The target is sex-regulated protein janus-A from Panheteroptera: MLVKSFSLFRSIGFRKPRSFLSMMSTPSPLLDQVPDVEIDPEGRFKYVLIRVYAPTTRDGNEPSKMVVRGNARGAYHADIYDETMQTLVKLNLDSECVGGGRIEHHPAQKIIKIYGYSQGFGKADHEISSELVKKAFPDYNVTWSDEGY

The starting binder is a nanobody: QVQLQESGGGLVQAGGSLRLSCAASGRTYGIRFMGWFRQAPGKEREFVAAVRWGGISTYYADSVKGRFTISRDNAKNTVFLQMNSLKPEDTAVYYCAGILTSDPKGLRGTADYWGKGTQVTVSS

Co-folded model of the target and the binder:
Amino acid sequence: MLVKSFSLFRSIGFRKPRSFLSMMSTPSPLLDQVPDVEIDPEGRFKYVLIRVYAPTTRDGNEPSKMVVRGNARGAYHADIYDETMQTLVKLNLDSECVGGGRIEHHPAQKIIKIYGYSQGFGKADHEISSELVKKAFPDYNVTWSDEGY
Amino acid sequence: QVQLQESGGGLVQAGGSLRLSCAASGRTYGIRFMGWFRQAPGKEREFVAAVRWGGISTYYADSVKGRFTISRDNAKNTVFLQMNSLKPEDTAVYYCAGILTSDPKGLRGTADYWGKGTQVTVSS
């Protein structure tokens, strides 16, 4: 890709202490466009944990965040990841699936359970997934287990 | 297993162009990059280009930057290498490769899955 140098001008106009540049080195606004959690409103379904990358900085770093995606329409974990990946590509974002499992979403009781694994992608770090889900559903009892599938 | 099948190699005059294709089949989950390496006679296999399998980011060896373009068909498990302004020193067997490491700094090393290779010969 031929890179247009838009990012080179973001810090013009401020006096800067030495540490200020590291504080102003923020993730791409493109990451903010991606919701942290998208799961079916109810049911028992497969989920994947996805790392989403912002463009590589001049230092060779790739800012990133984790997102959770889960739904019943995907027959396999790969179907869920592929649907998300195609959306992310349209936003010029790279990604990788870093594991999967299953979610039970019980909205009447305000319970979400996270467990299991993907045969193709392996077990997600369900603790990370639960932290994301709890932030999105703060009034829920969110639990996780490394058992099941 | 992942199976990688290259096509598009051949004989071309210096200054010409070729387009290589690589079709991936089987379990492609876990592949982080797809790319190309090449090996000239008597030389070590070297990195040419890669694209992040779950994205759009591309990476090139300095020797091909500006002349070669790697791309991917998002609807298919296919990677392409467009080679323009070919030189005799580009003569090599070109291998499609699948890479499991996530760190782009590791692309210069080796790969985890290999195709059988396709010959590219650039005559002067």
């Amino acid at each position: 890709m031929l890179v247009k140098s838009f990012s080179l001008f973001r810090s013009i106009g401020f006096r800067k202490p030495r540490s200020f540049l590291s504080m102003m080195s923020t993730p791409s606004p493109l990451l903010d466009q991606v919701p942290d959690v998208e799961i079916d409103p109810e049911g028992r379904f497969k989920y994947v944990l996805i790392r989403v990358y912002a463009p590589t900085t001049r230092d060779g770093n790739e800012p990133s965040k984790m997102v959770v995606r889960g739904n019943a329409r995907g027959a396999y974990h790969a179907d869920i990841y592929d649907e998300t990946m195609q959306t992310l590509v349209k936003l010029n974002l790279d990604s990788e699936c870093v594991g999967g499992g299953r979610i039970e979403h019980h909205p009447a009781q305000k319970i979400i359970k996270i467990y299991g694994y993907s045969q193709g992608f392996g077990k997600a770090d369900h603790e990370i997934s639960s932290e994301l889900v709890k932030k999105a559903f703060p009034d829920y009892n969110v639990t996780w287990s490394d058992e099941g599938y | 297993q992942v199976q990688l099948q290259e096509s598009g190699g051949g004989l071309v005059q210096a200054g010409g162009s070729l387009r290589l294709s690589c079709a991936a089949s089987g379990r492609t989950y876990g592949i982080r990059f797809m790319g190309w390496f090449r090996q000239a006679p008597g030389k070590e296999r070297e990195f040419v280009a890669a694209v992040r399998w779950g994205g759009i980011s591309t990476y090139y060896a300095d020797s091909v930057k500006g002349r070669f373009t790697i791309s991917r068909d998002n609807a298919k498990n296919t990677v392409f290498l467009q080679m323009n302004s070919l030189k005799p020193e580009d003569t090599a067997v070109y291998y499609c490769a699948g890479i499991l490491t996530s760190d782009p700094k590791g692309l210069r090393g080796t790969a985890d899955y290999w195709g059988k290779g396709t010959q590219v010969t650039v005559s002067s």

The site centers on the target's strand from D94 to V98, together with Y53 in another strand, helix residues including M85 and V89, and loop residues including E62, N92, G120 and F121. Numbering runs sequentially along each chain rather than by an antibody scheme. All structures and outcomes here are computed, not measured. Each variant is built on and compared with the working design, initially the starting nanobody.

What does G54->S do in the binder's CDR2?

Prediction: The variant comes out ahead and becomes the working design. Glycine hydrogen-bonded to target S95 through its backbone. Serine also bonds to S95, rests against target M85 and adds a hydrogen bond to target D94. Binder G55 and I56 gain contacts with D94, while binder R52 loses its salt bridge to it. The added contacts plausibly outweigh that loss.

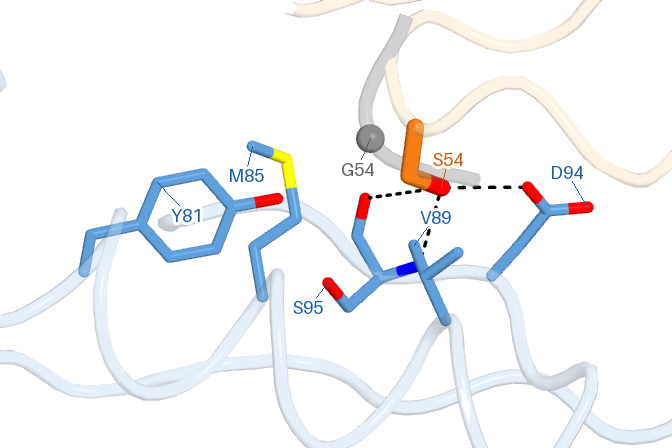
G54->S, with the old side chain gray, the new one orange, and target residues including M85, D94 and S95 blue. The close-ups each come from a single predicted structure, whose polar contacts are dashed; the discussion ignores those that don't recur across predictions.

How does G30->K fare in CDR1?

Prediction: It is computed to be favorable, and K30 is kept. Neither residue holds a lasting contact with the target, so the contacts leave the gain unexplained.

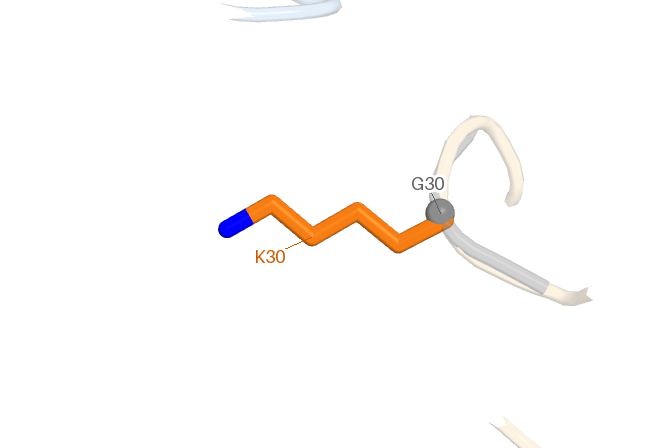
G30->K, with no target residue near enough to be drawn.

What happens with Y29->F/G109->R, in CDR1 and CDR3?

Prediction: The pair falls far behind and is dropped. Binder Y29 lay against target G120 and F121, while G109 had no regular partner. The variant cannot be placed reliably on the target, and this result alone cannot separate the substitutions.

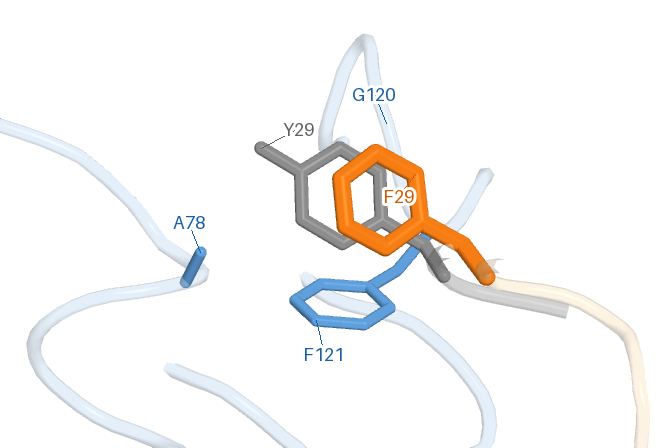
Y29->F near target A78, G120 and F121.

And Y29->F/G106->E, in the same two loops?

Prediction: This variant is predicted to bind better, and both substitutions carry forward. Phenylalanine lies against target G120 and F121 as tyrosine did, so the hydroxyl seems dispensable. Binder position 106 makes no consistent contact before or after. Neither substitution can claim the gain alone, but the tolerance of F29 here suggests that G109->R caused the previous setback.

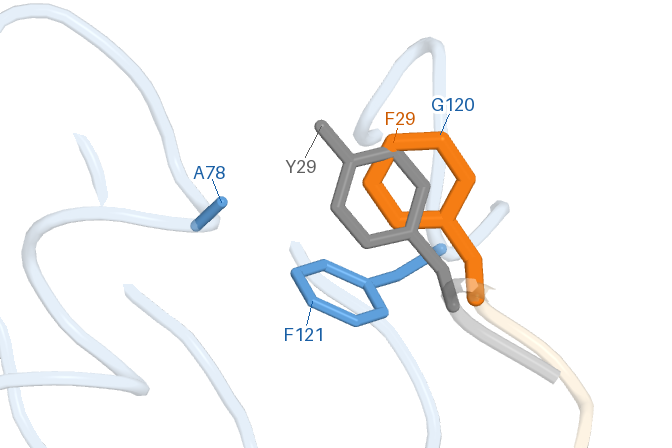
Y29->F beside target G120 and F121, with A78 also shown.

What follows from R52->K in CDR2?

Prediction: It is computed to be highly unfavorable, so arginine stays. In the working design, R52 presses against target Y53 and D94 and forms salt bridges with target E62 and E96. The lysine variant has no dependable placement. Lysine keeps the charge, but probably cannot span these acids as arginine's broad, flat guanidinium group does.

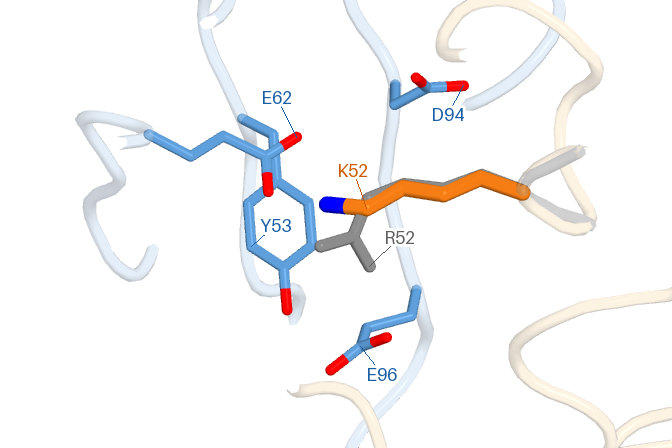
R52->K laid onto the earlier pose, with target Y53, E62, D94 and E96.

How about R52->Y/Y59->N, both in CDR2?

Prediction: The variant comes out far behind and is set aside. Its binding arrangement is uncertain. Tyrosine lacks the charge behind R52's salt bridges, whereas binder Y59 only grazed target T56 and E62. Losing arginine is the likelier cause, though the substitutions come together.

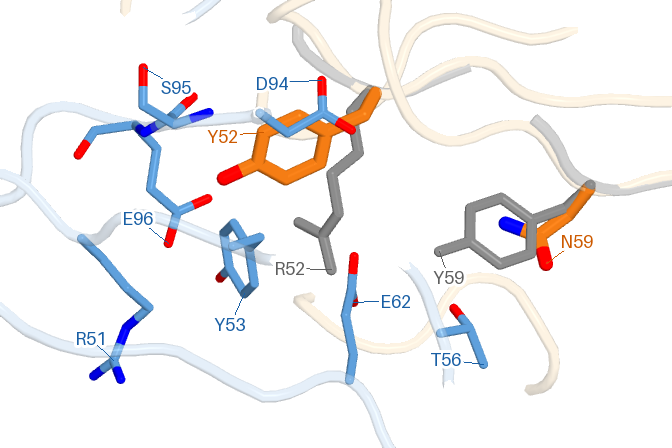
R52->Y/Y59->N laid onto the earlier pose, near target Y53, T56, E62, D94 and E96.

Where does K105->R in CDR3 leave the design?

Prediction: Modelled binding is much worse, and the substitution is discarded. K105 had no persistent target contact, yet the arginine variant finds no reliable fit. The contacts do not say why.

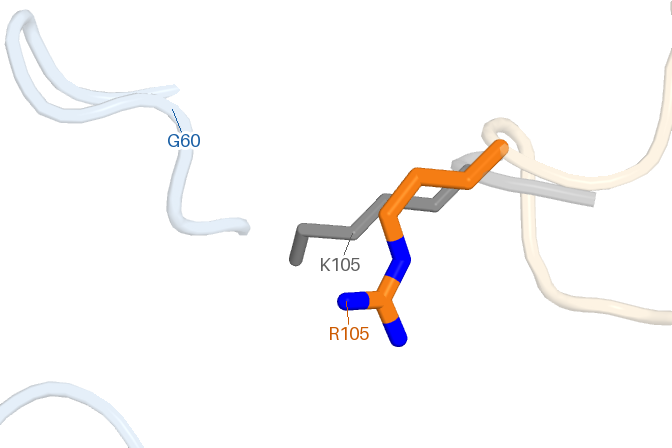
K105->R near target G60.

What about R27->K in CDR1?

Prediction: It lands far behind, and R27 remains. Neither side chain engages the target consistently, so the loss has no evident source at the interface. Preserving charge at such a position does not guarantee a harmless substitution.

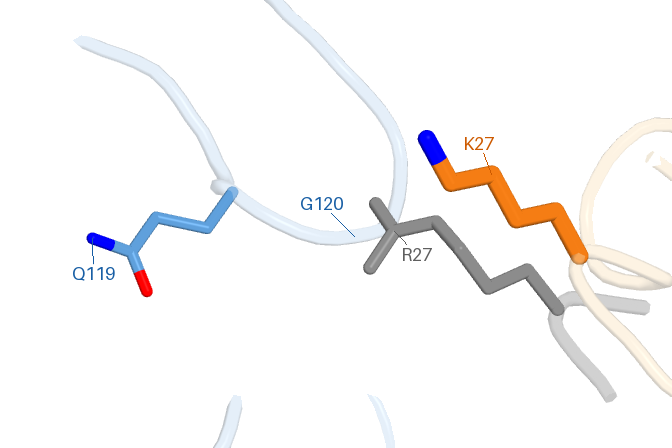
R27->K near target Q119 and G120.

What is the effect of F29->W/R52->H, in CDR1 and CDR2?

Prediction: The combination is computed to be strongly unfavorable and is not kept. No trustworthy complex emerges. Tryptophan brings a larger ring to the contact with target G120 and F121, while histidine is shorter than arginine and mostly uncharged. Losing R52 could account for the result, leaving tryptophan's own effect unknown.

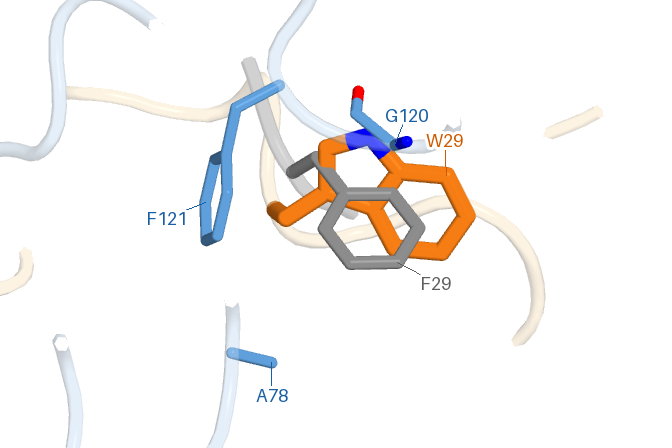
F29->W laid onto the earlier pose, with target A78, G120 and F121.

What does Y59->F/S102->A do, in CDR2 and CDR3?

Prediction: The variant is predicted to bind far worse and is dropped. Each substitution removes a hydroxyl. Binder S102 hydrogen-bonded to target E96, which alanine's side chain cannot do, and Y59 brushed target T56 and E62. With the variant's placement unresolved, either change could be responsible.

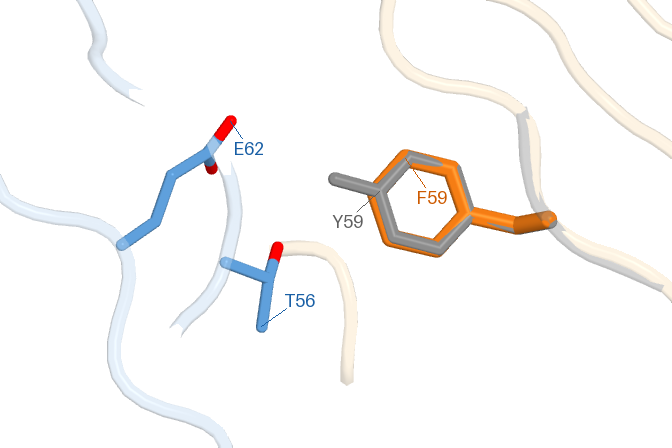
Y59->F laid onto the earlier pose, with target T56 and E62.

And S102->V alone?

Prediction: This comes out far behind, so serine is retained. The variant has no convincing placement. Valine, like alanine, offers no hydroxyl to target E96, suggesting that this hydrogen bond matters. Its branched shape may also crowd the spot.

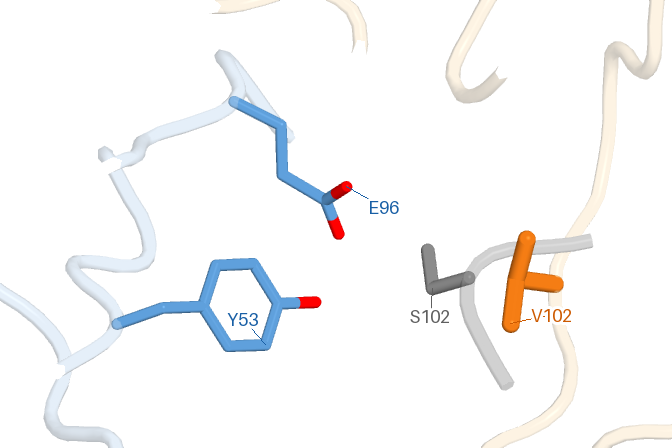
S102->V laid onto the earlier pose, with target Y53 and E96.

How does R32->K fare in CDR1?

Prediction: Computed binding is much worse, and R32 stays. Arginine lay along target E96, formed a salt bridge with it and hydrogen-bonded to the backbone of target C97. Lysine keeps the packing and the backbone bond, but the salt bridge disappears and the binder shifts. Arginine's reach and shape may help seat the nanobody on this strand.

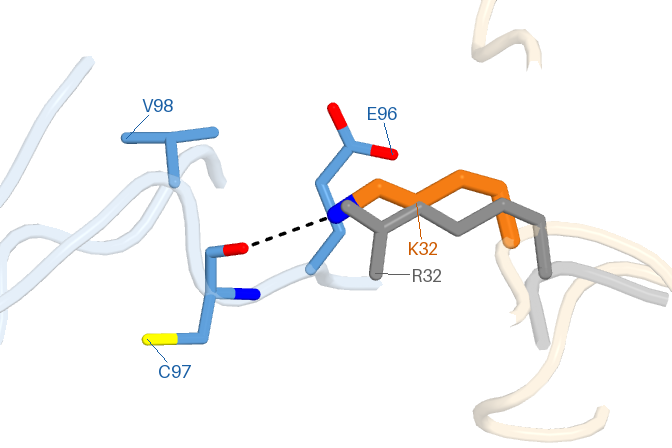
R32->K beside target E96, C97 and V98.

What comes of R32->F/G55->N, in CDR1 and CDR2?

Prediction: The pair is computed to be very unfavorable and is left out. How it would sit on the target is unclear. Phenylalanine cannot supply R32's polar bonds to target E96 and C97. Asparagine might also constrain the backbone where binder G55 bonds to target D94, but the two effects are not separated.

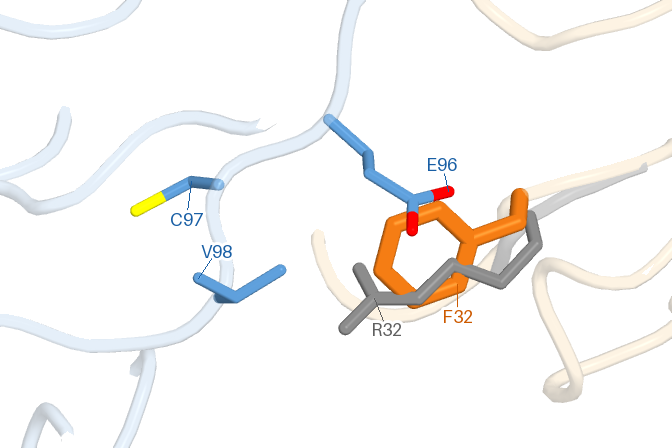
R32->F laid onto the earlier pose, with target E96, C97 and V98.

What happens with K105->N in CDR3?

Prediction: It comes out ahead and joins the working design. Asparagine, like lysine, has no lasting target partner, although binder K30 now rests against target F121. The benefit may be indirect, and the contacts do not explain why asparagine and arginine differ so much here.

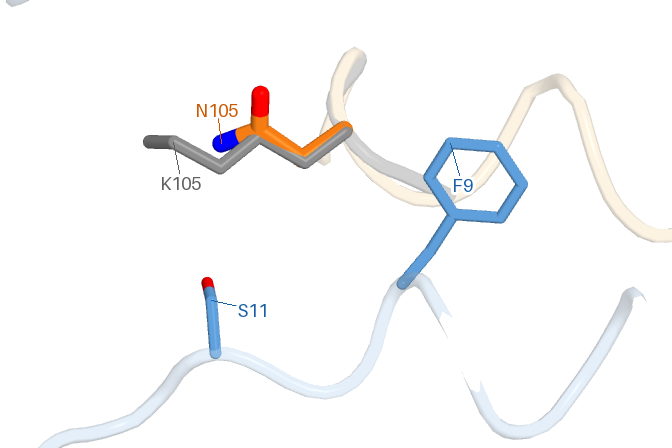
K105->N, with the old binder laid onto the new pose, near target F9 and S11.

What does S54->G/I56->V do in CDR2?

Prediction: The variant is predicted to bind better, and both substitutions are adopted. The binder shifts. Restored G54 gives up serine's contacts with target M85 and S95 and bonds to target D94 through its backbone. V56 keeps isoleucine's contacts with target N92 and D94 and adds target V89 and L93.

Binder R52 gains a hydrogen bond to target Y53, and binder Y59 gains one to target E62. Binder S57 trades a hydrogen bond to D94 for packing against it. The smaller residues may let the loop settle more closely, though neither earns the credit alone. Serine's earlier advantage may have depended on its surroundings.

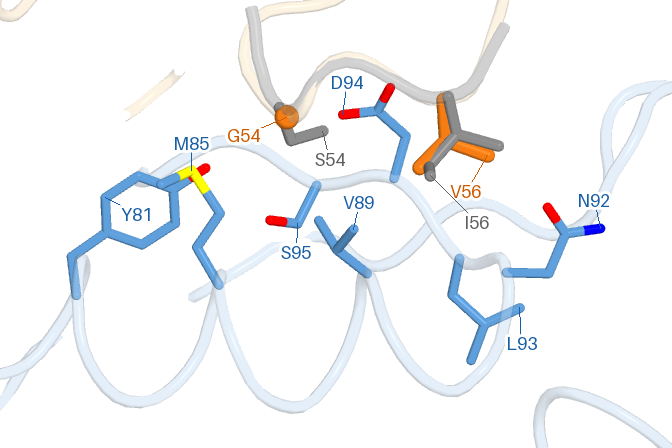
S54->G/I56->V among target M85, V89, N92, L93, D94 and S95.

And V56->K in the same loop?

Prediction: It falls far behind, so valine stays. V56 nestled among target V89, N92, L93 and D94, whereas the lysine variant cannot be positioned with confidence. A long, charged side chain probably suits this partly hydrophobic patch poorly.

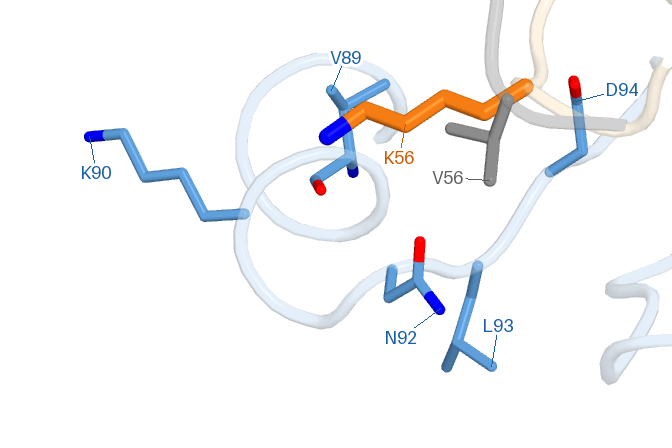
V56->K laid onto the earlier pose, with target V89, K90, N92, L93 and D94.

The best design overall carries Y29->F/G30->K/I56->V/K105->N/G106->E, with position 54 back at glycine. It comes out far ahead of the start in the prediction, and its interface is modelled with confidence.

Its sequence is: QVQLQESGGGLVQAGGSLRLSCAASGRTFKIRFMGWFRQAPGKEREFVAAVRWGGVSTYYADSVKGRFTISRDNAKNTVFLQMNSLKPEDTAVYYCAGILTSDPNELRGTADYWGKGTQVTVSS

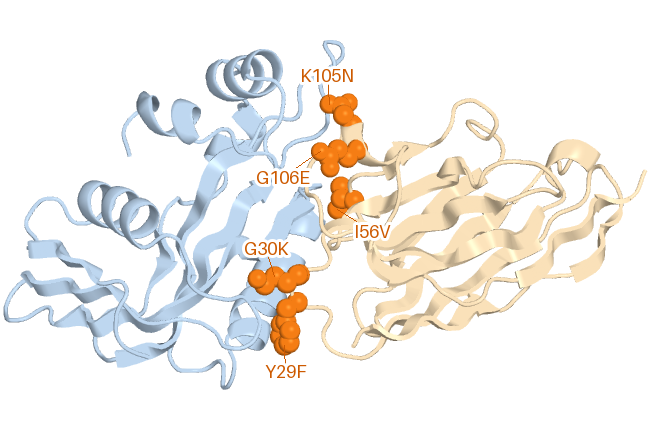
The whole final complex, with the target pale blue, the binder pale orange, and side chains that differ from the start as orange spheres.

What does this target want from a binder? The predictions favor precise polar partners for its acidic residues. Binder position 52 calls for arginine, bridging target E62 and E96 beside Y53. Position 32 also favors arginine, lying along E96 and bonding to the C97 backbone, although its salt bridge is absent from the final model. Binder S102 offers a small hydroxyl to E96, and binder Y59 offers another to E62.

Around target D94, the predictions favor a compact CDR2 whose backbone supplies hydrogen bonds from positions 54 to 57, with a small hydrophobic residue at 56 against target V89 and L93. An aromatic ring at binder position 29, joined by K30, covers target F121, and framework N74 touches target M85.

They weigh against replacing R32 or R52, even with lysine, removing the hydroxyl at 102, or putting lysine at 56. They also disfavor K27, R105 and probably R109 in the binder, for reasons the contacts do not reveal.